Researcher: The target is the nascent polypeptide-associated complex protein from TACK group archaea, possibly a single domain of it, and the binder is a 94-residue minibinder.

Target: MKKISSRELRRMIKKMGIESMEQLDIEYVEFHYKDGRITRIVNPNVSKIVVAGNTTYQIVGEEEDIEKEEVKEFPEEDIKLVMEQANVDREIAIKALELTNGDIAEAILALKEGGLSGK

Starting design: SPLRINSRAKVGDREVSLDVYQKDPNTLVMELRFGSKKLTAEMPATKLGLEQAAAGIAVQIIQASQAGDEESQRLIEVTMRALARVVEEAERLQ

Folding the sequences together gives this model.
Amino acid sequence: MKKISSRELRRMIKKMGIESMEQLDIEYVEFHYKDGRITRIVNPNVSKIVVAGNTTYQIVGEEEDIEKEEVKEFPEEDIKLVMEQANVDREIAIKALELTNGDIAEAILALKEGGLSGK
Amino acid sequence: SPLRINSRAKVGDREVSLDVYQKDPNTLVMELRFGSKKLTAEMPATKLGLEQAAAGIAVQIIQASQAGDEESQRLIEVTMRALARVVEEAERLQ
């Protein structure tokens, strides 16, 4: 934060009870709400302010709702079926199911055409 | 009694207005206009709530003032004086 050049400004800052101001170099801020919503602010302006003995953070930027993609829990039997039919590891089977939104047949087909199972 | 603070000032062709009013028994609203910008904050009707909101706005004003010319400096000083007065008036909220 640029230094205040005016004596009057510094006096008023002190009078307001502002004890310190620090600019934080933050890539993004996420708010994880108790109801499961998530919002994100990319490249925010974040200041740490100590006022009246209390630390506060000011965050300025454009907030965007992001749907928390809940980790999709595919049925274990679906994961095993993809693993078996496409001859792939669990992690790969889960990724294929994610890419095909849980469609087992599409996941198996994609893996077989993609060549992981042994061309 | 509801808290109400109105402050108006002019620096050159630029105008500053700061309004603080009580929305309901537990909530204050602060509206700051300078030039084409408007900053609004809602806070608890407490001394600490008002101090924190005023501090946040003050930091934004300081950060936005990168020009360094004399008119911009005077505009910031007028604005900061208005914010400091709001904090002083809030002494009665305790």

How does the binder sit?

Modeller: All structures and outcomes here are computed predictions, untested by experiment. The binder's first helix lies across the target's strands, meeting nonpolar Met21, Ile49 and Val51 and polar Gln23, Asn45, Ser47 and Gln58. Its second helix covers the target's helical Leu9, Met12 and Met16, with salt bridges to target Glu8 and Lys15. Each variant is made from the best design so far, the template, and compared with it.

Researcher: Binder Ala55, in the first helix, rests against target Ile18 and Val51. What is the effect of alanine 55 to serine on binding?

Modeller: Negative, in the prediction. No reliable pose emerges, but a hydroxyl is probably unwelcome between those nonpolar side chains.

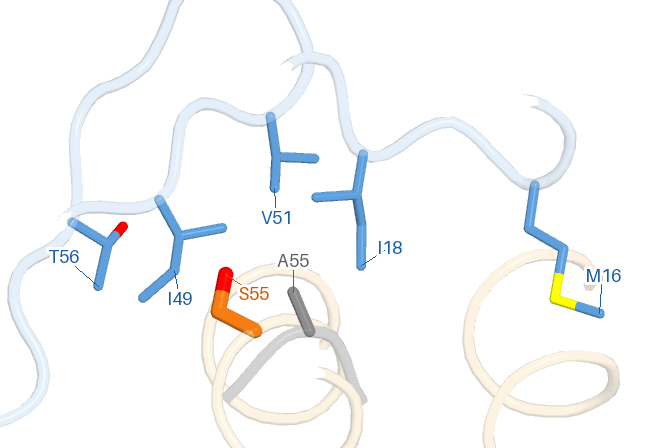
Alanine 55 to serine near target Ile18 and Val51, with the old side chain gray, the new one orange and target residues blue. These views use one predicted model apiece and draw its polar contacts as dashes; the text goes by what most predictions agree on, which may be fewer bonds.

Researcher: Binder Leu83, in the second helix, touches target Met16. Does leucine 83 to arginine cost us anything?

Modeller: Yes, a great deal of predicted binding is lost. The placement is uncertain, though burying a charge against methionine is a likely penalty.

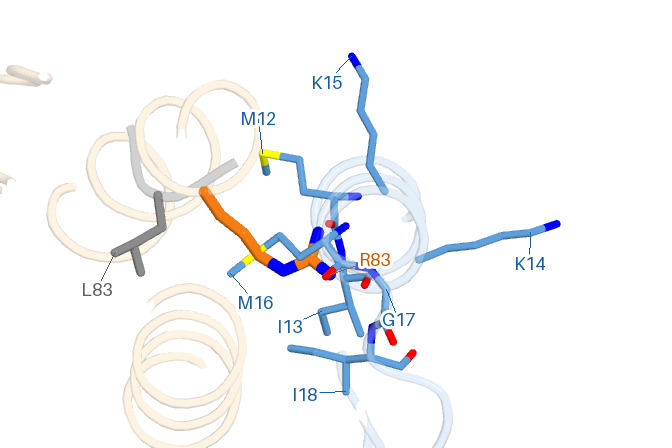
Leucine 83 to arginine, laid onto the earlier design's pose, near target Met12, Lys15 and Met16.

Researcher: Binder Gln63 hydrogen-bonds from the first helix to target Gln23, Asn45 and Ser47, while binder Gln66, in a loop, grazes target Lys2. How does glutamine 63 to alanine, together with glutamine 66 to lysine, alter the interaction?

Modeller: The modelled interaction is diminished, with no dependable pose. Alanine cannot make those side-chain hydrogen bonds, which may explain it, but the lysine could also contribute.

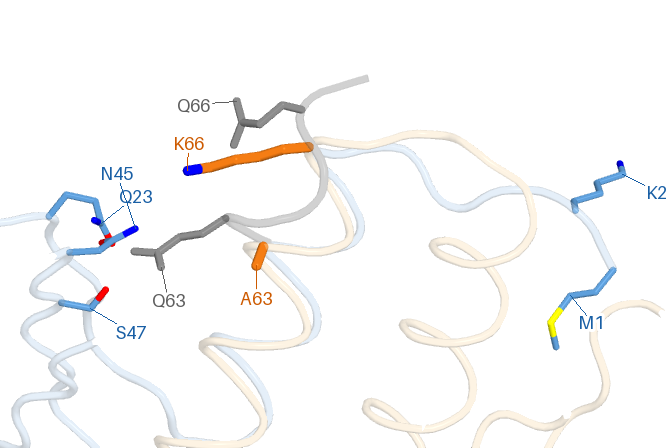
Glutamine 63 to alanine and glutamine 66 to lysine, with target Lys2, Gln23, Asn45 and Ser47.

Researcher: Back at the binder's contact with target Ile18 and Val51, does alanine 55 to leucine undermine what the template does well?

Modeller: Yes, it is predicted to undermine it severely. The new contacts are unresolved. Since serine also fares worse, I infer a tight, nonpolar space suited to a methyl group.

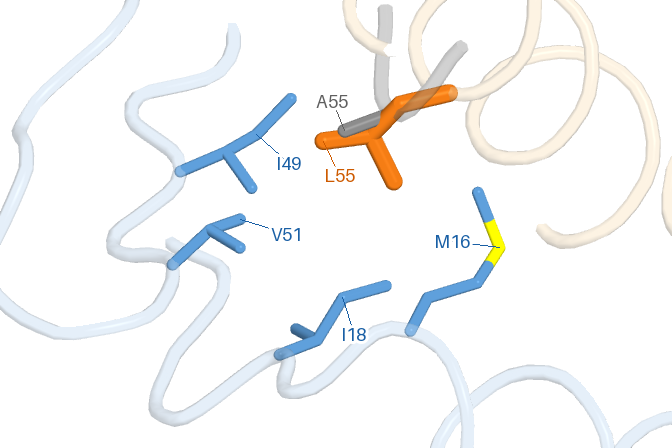
Alanine 55 to leucine, with target Met16, Ile18, Ile49 and Val51.

Researcher: Does leucine 83 to isoleucine, at the contact with target Met16, reduce the binder's hold?

Modeller: Yes, the expected hold is reduced, and the pose is unsettled. Isoleucine is similarly greasy but branches nearer the backbone, so shape or helix preference probably matters too.

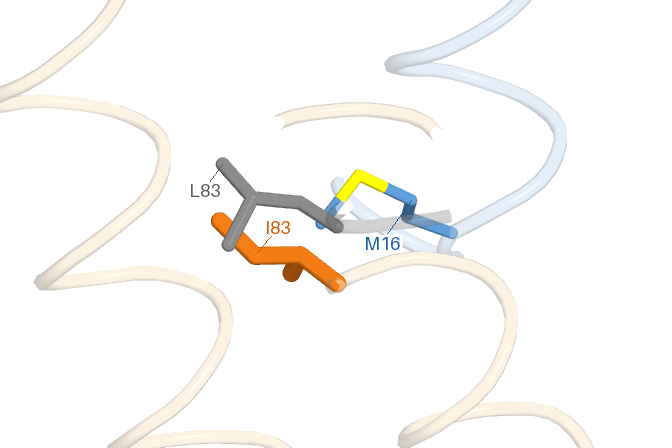
Leucine 83 to isoleucine beside target Met16.

Researcher: Binder Ile62, in the first helix, meets target Ile13 and Met21, while binder Leu83 meets target Met16. What is the effect of combining isoleucine 62 to tyrosine with leucine 83 to phenylalanine?

Modeller: Negative for predicted binding. The rings may crowd this nonpolar patch, but there is no trustworthy pose, and neither substitution can be blamed alone.

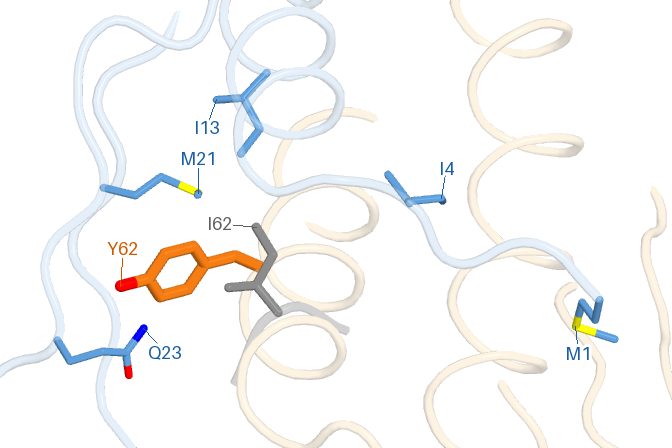
Isoleucine 62 to tyrosine, with target Ile4, Ile13 and Met21.

Researcher: Binder Glu91, in the second helix, has no lasting contact with the target. Does glutamate 91 to arginine cost any binding?

Modeller: No, predicted binding holds about level. The arginine hydrogen-bonds to the backbone of target Lys15, while binder Arg81 loses its salt bridge to target Glu8, so the changes may cancel. The substitution is not carried forward.

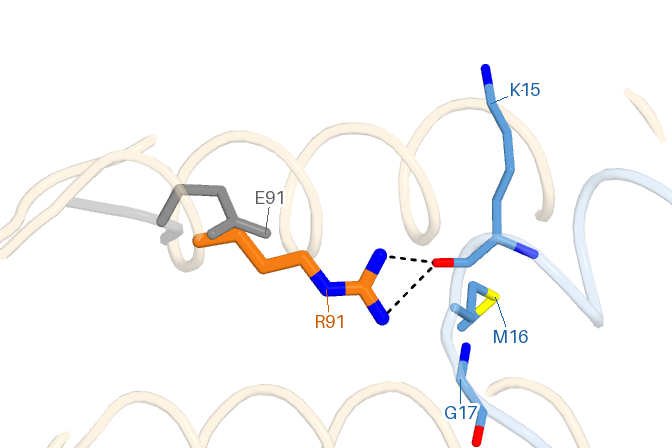
Glutamate 91 to arginine, with target Lys15, Met16 and Gly17.

Researcher: How does glutamine 63 to glutamate alter the interaction, given the glutamine's hydrogen bonds to target Gln23, Asn45 and Ser47?

Modeller: It leaves the computed interaction essentially unaltered. Glutamate keeps the same partners, suggesting that this patch can donate hydrogen bonds to either an amide or a carboxylate. The starting design remains the template.

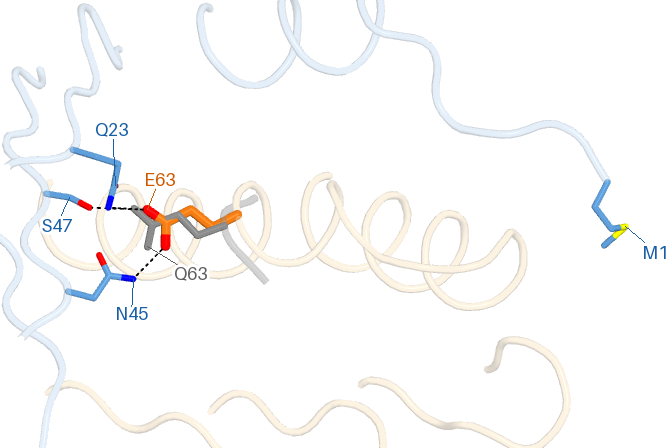
Glutamine 63 to glutamate, with target Gln23, Asn45 and Ser47.

Researcher: Binder Glu88, in the second helix, forms a salt bridge with target Lys15. Does glutamate 88 to proline undermine the template's binding?

Modeller: No, it is predicted to build on it, and this variant becomes the template. Proline only brushes target Lys15, while binder Ala84 gains contact with target Met12. Proline often bends or ends a helix, so a local adjustment may seat this one better, though the contacts do not fully explain the gain.

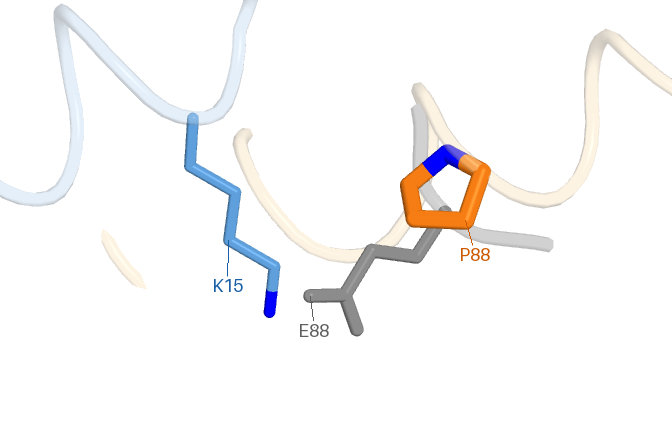
Glutamate 88 to proline beside target Lys15.

Researcher: Binder Val59, in the first helix, lies against target Met21 and Ile49. Does valine 59 to leucine loosen the hold?

Modeller: Yes, the modelled hold is weaker. Leucine keeps target Ile49 but trades Met21 for Gln58. Binder Gln63 also loses its hydrogen bond to target Asn45, and binder Ala84 its contact with target Met12. The extra bulk may nudge the helices out of position.

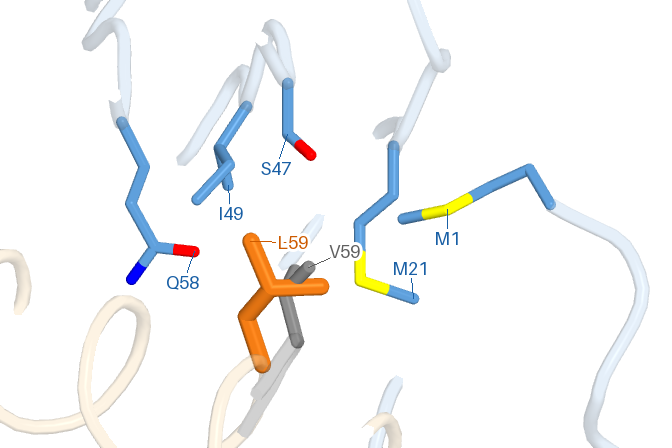
Valine 59 to leucine, with target Met21, Ile49 and Gln58.

Researcher: Next along that helix, binder Gln60 leans on target Gln58. What is the effect of glutamine 60 to threonine?

Modeller: Negative, as computed. The pose shifts: binder Glu51 now touches target Val51 and hydrogen-bonds to target Asn54, but binder Ala55 leaves target Ile18 and Val51, and binder Gly56 loses its backbone hydrogen bond to target Gln58. Threonine makes no consistent contact, so glutamine's reach probably helps position the helix.

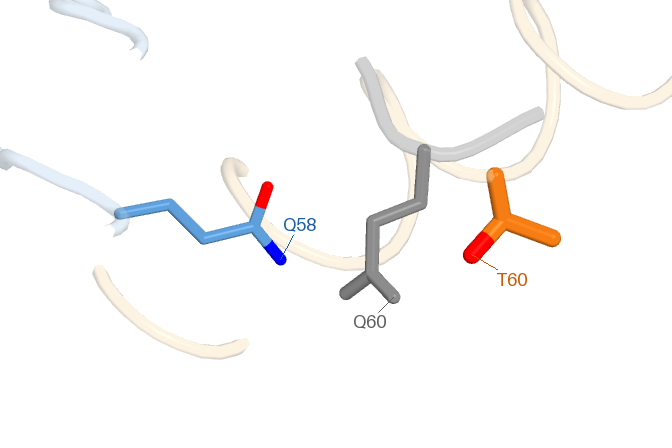
Glutamine 60 to threonine beside target Gln58.

Researcher: Does valine 59 to asparagine cost anything, given the valine's contacts with target Met21 and Ile49?

Modeller: No, it gains predicted binding and joins Pro88 in the template. Asparagine keeps those contacts and adds hydrogen bonds to target Ser47 and Gln58. A compact amide seems to suit this border between nonpolar and polar surface.

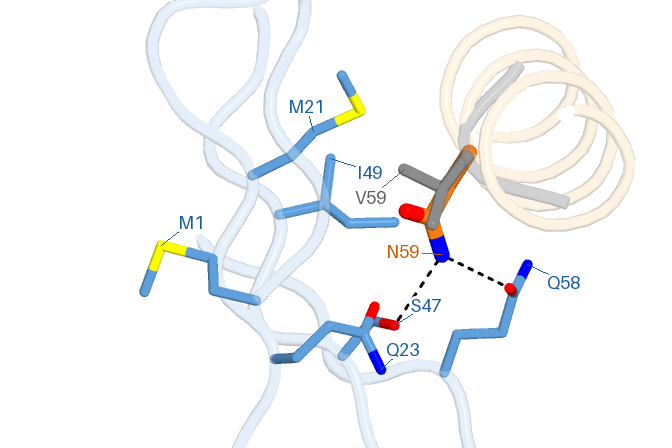
Valine 59 to asparagine, with target Met21, Ser47, Ile49 and Gln58.

Researcher: In this template, binder Ile62 touches target Lys2, Ile4, Ile13 and Met21. How does isoleucine 62 to valine alter the interaction?

Modeller: The predicted interaction is about the same, and the template keeps isoleucine. Valine only skims target Ile13 and Met21, so close packing here may be dispensable.

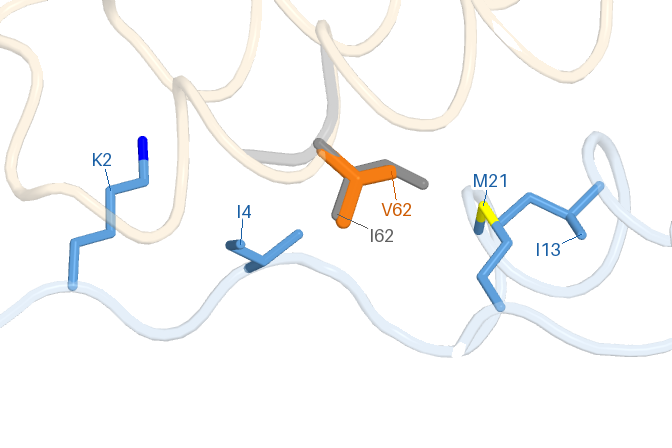
Isoleucine 62 to valine, with target Lys2, Ile4, Ile13 and Met21.

Researcher: Binder Arg81, in the second helix, forms a salt bridge with target Glu8 and lies along target Met12. Does arginine 81 to isoleucine undermine the template?

Modeller: Yes, it undermines the expected binding. Isoleucine has no charge for the bridge and scarcely reaches target Met12. Binder Ile62 also loses target Ile4, and binder Glu77 loses target Leu9. Arginine's charge and length probably both help.

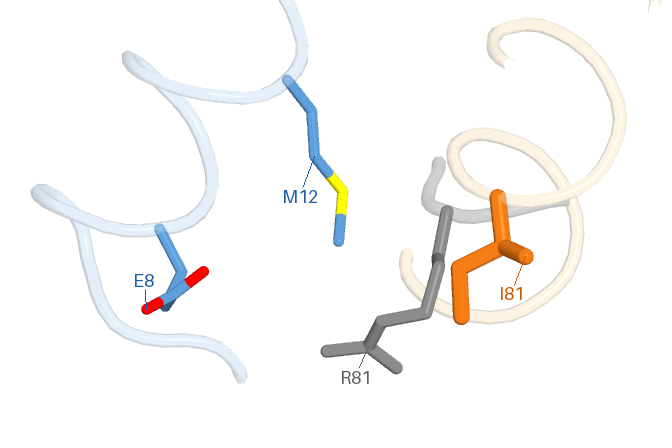
Arginine 81 to isoleucine, with target Glu8 and Met12.

Researcher: Binder Asn59 touches target Met21 and Ile49 and hydrogen-bonds to target Ser47 and Gln58. Does asparagine 59 to glutamine reduce the hold?

Modeller: Yes, the computed hold is reduced. Glutamine retains target Met21, Ile49 and Ser47 but loses the bond to Gln58. Target Ile4 meets binder Gln73 and Glu77 instead of Ile62. Binder Glu77 also leaves target Leu9 and sits near the like-charged target Glu8, which loses its bridge to binder Arg81. The extra methylene probably overshoots, echoing leucine's apparent excess bulk.

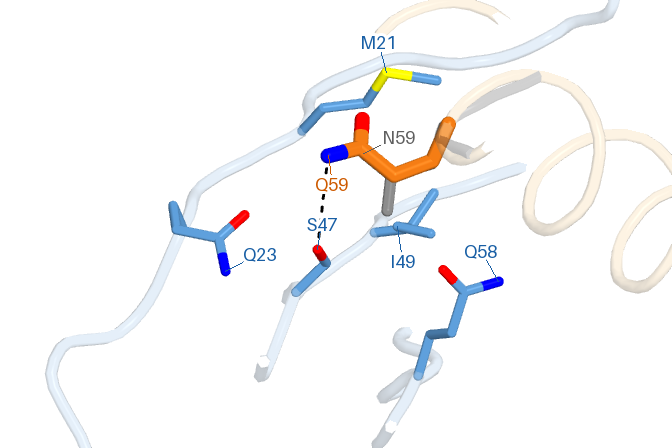
Asparagine 59 to glutamine, with target Met21, Ser47, Ile49 and Gln58.

Researcher: Binder Gln52, in the first helix, touches target Val51 and Thr56, and binder Ala84, in the second, currently touches target Met16. What is the effect of glutamine 52 to isoleucine with alanine 84 to valine?

Modeller: Positive, by prediction, and both enter the template. Binder Ile52 keeps only target Thr56, while binder Val84 spans target Met12, Lys15 and Met16. Binder Met80 gains target Met16, and binder Glu77 moves from target Leu9 to Ile4, which binder Ile62 releases. Fuller coverage of the target's methionines is a plausible reason, but neither substitution can take the credit alone.

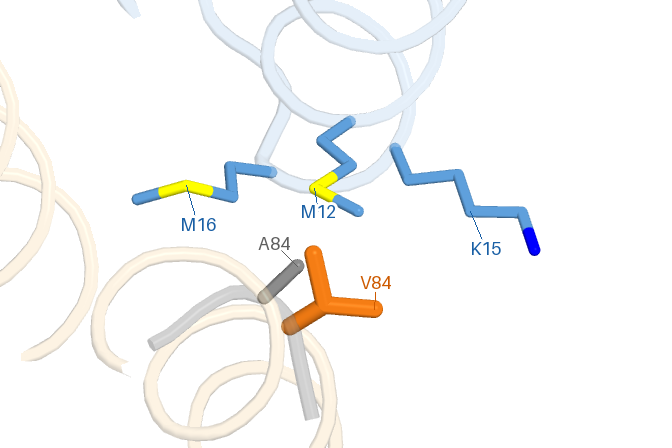
Alanine 84 to valine, with target Met12, Lys15 and Met16.

Researcher: Which design is best overall?

Modeller: The one combining glutamine 52 to isoleucine, valine 59 to asparagine, alanine 84 to valine and glutamate 88 to proline. It is predicted to bind far better than the starting design, with a confidently modelled interface.

Final design: SPLRINSRAKVGDREVSLDVYQKDPNTLVMELRFGSKKLTAEMPATKLGLEIAAAGIANQIIQASQAGDEESQRLIEVTMRALVRVVPEAERLQ

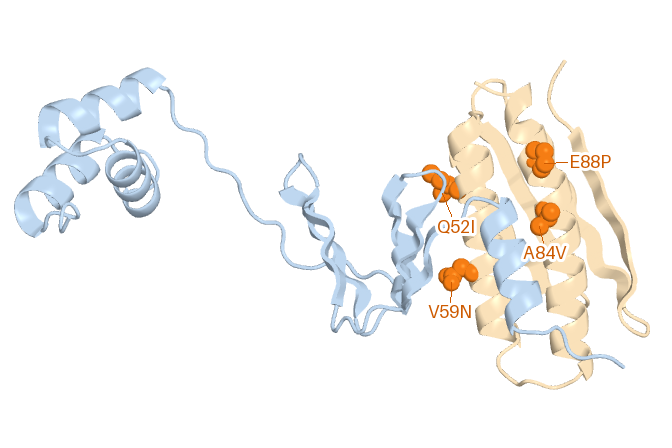
The whole final complex, with the target pale blue, the binder pale orange and side chains that differ from the start as orange spheres.

Researcher: What does this target want from a binder?

Modeller: Along the binder's first helix, the predictions favor a tiny nonpolar Ala55 against target Ile18 and Val51, and a compact Asn59 that covers target Met21 and Ile49 while hydrogen-bonding to target Ser47 and Gln58. They also favor binder Gln60 reaching target Gln58, isoleucine or valine at 62, and glutamine or glutamate at 63 for target Gln23, Asn45 and Ser47.

Along the second helix, they favor nonpolar cover for target Met12 and Met16, supplied by binder Met80, Leu83, Val84 and Val87, with binder Arg81 pairing with target Glu8. The binder's Val84 is supported only together with Ile52, and proline is preferred to glutamate at 88 despite the lost salt bridge.

In the binder, the predictions argue against serine or leucine at 55, the larger leucine or glutamine at 59, threonine at 60, isoleucine at 81, and arginine or isoleucine at 83. They also disfavor paired aromatic rings at 62 and 83, and alanine at 63 combined with lysine at 66.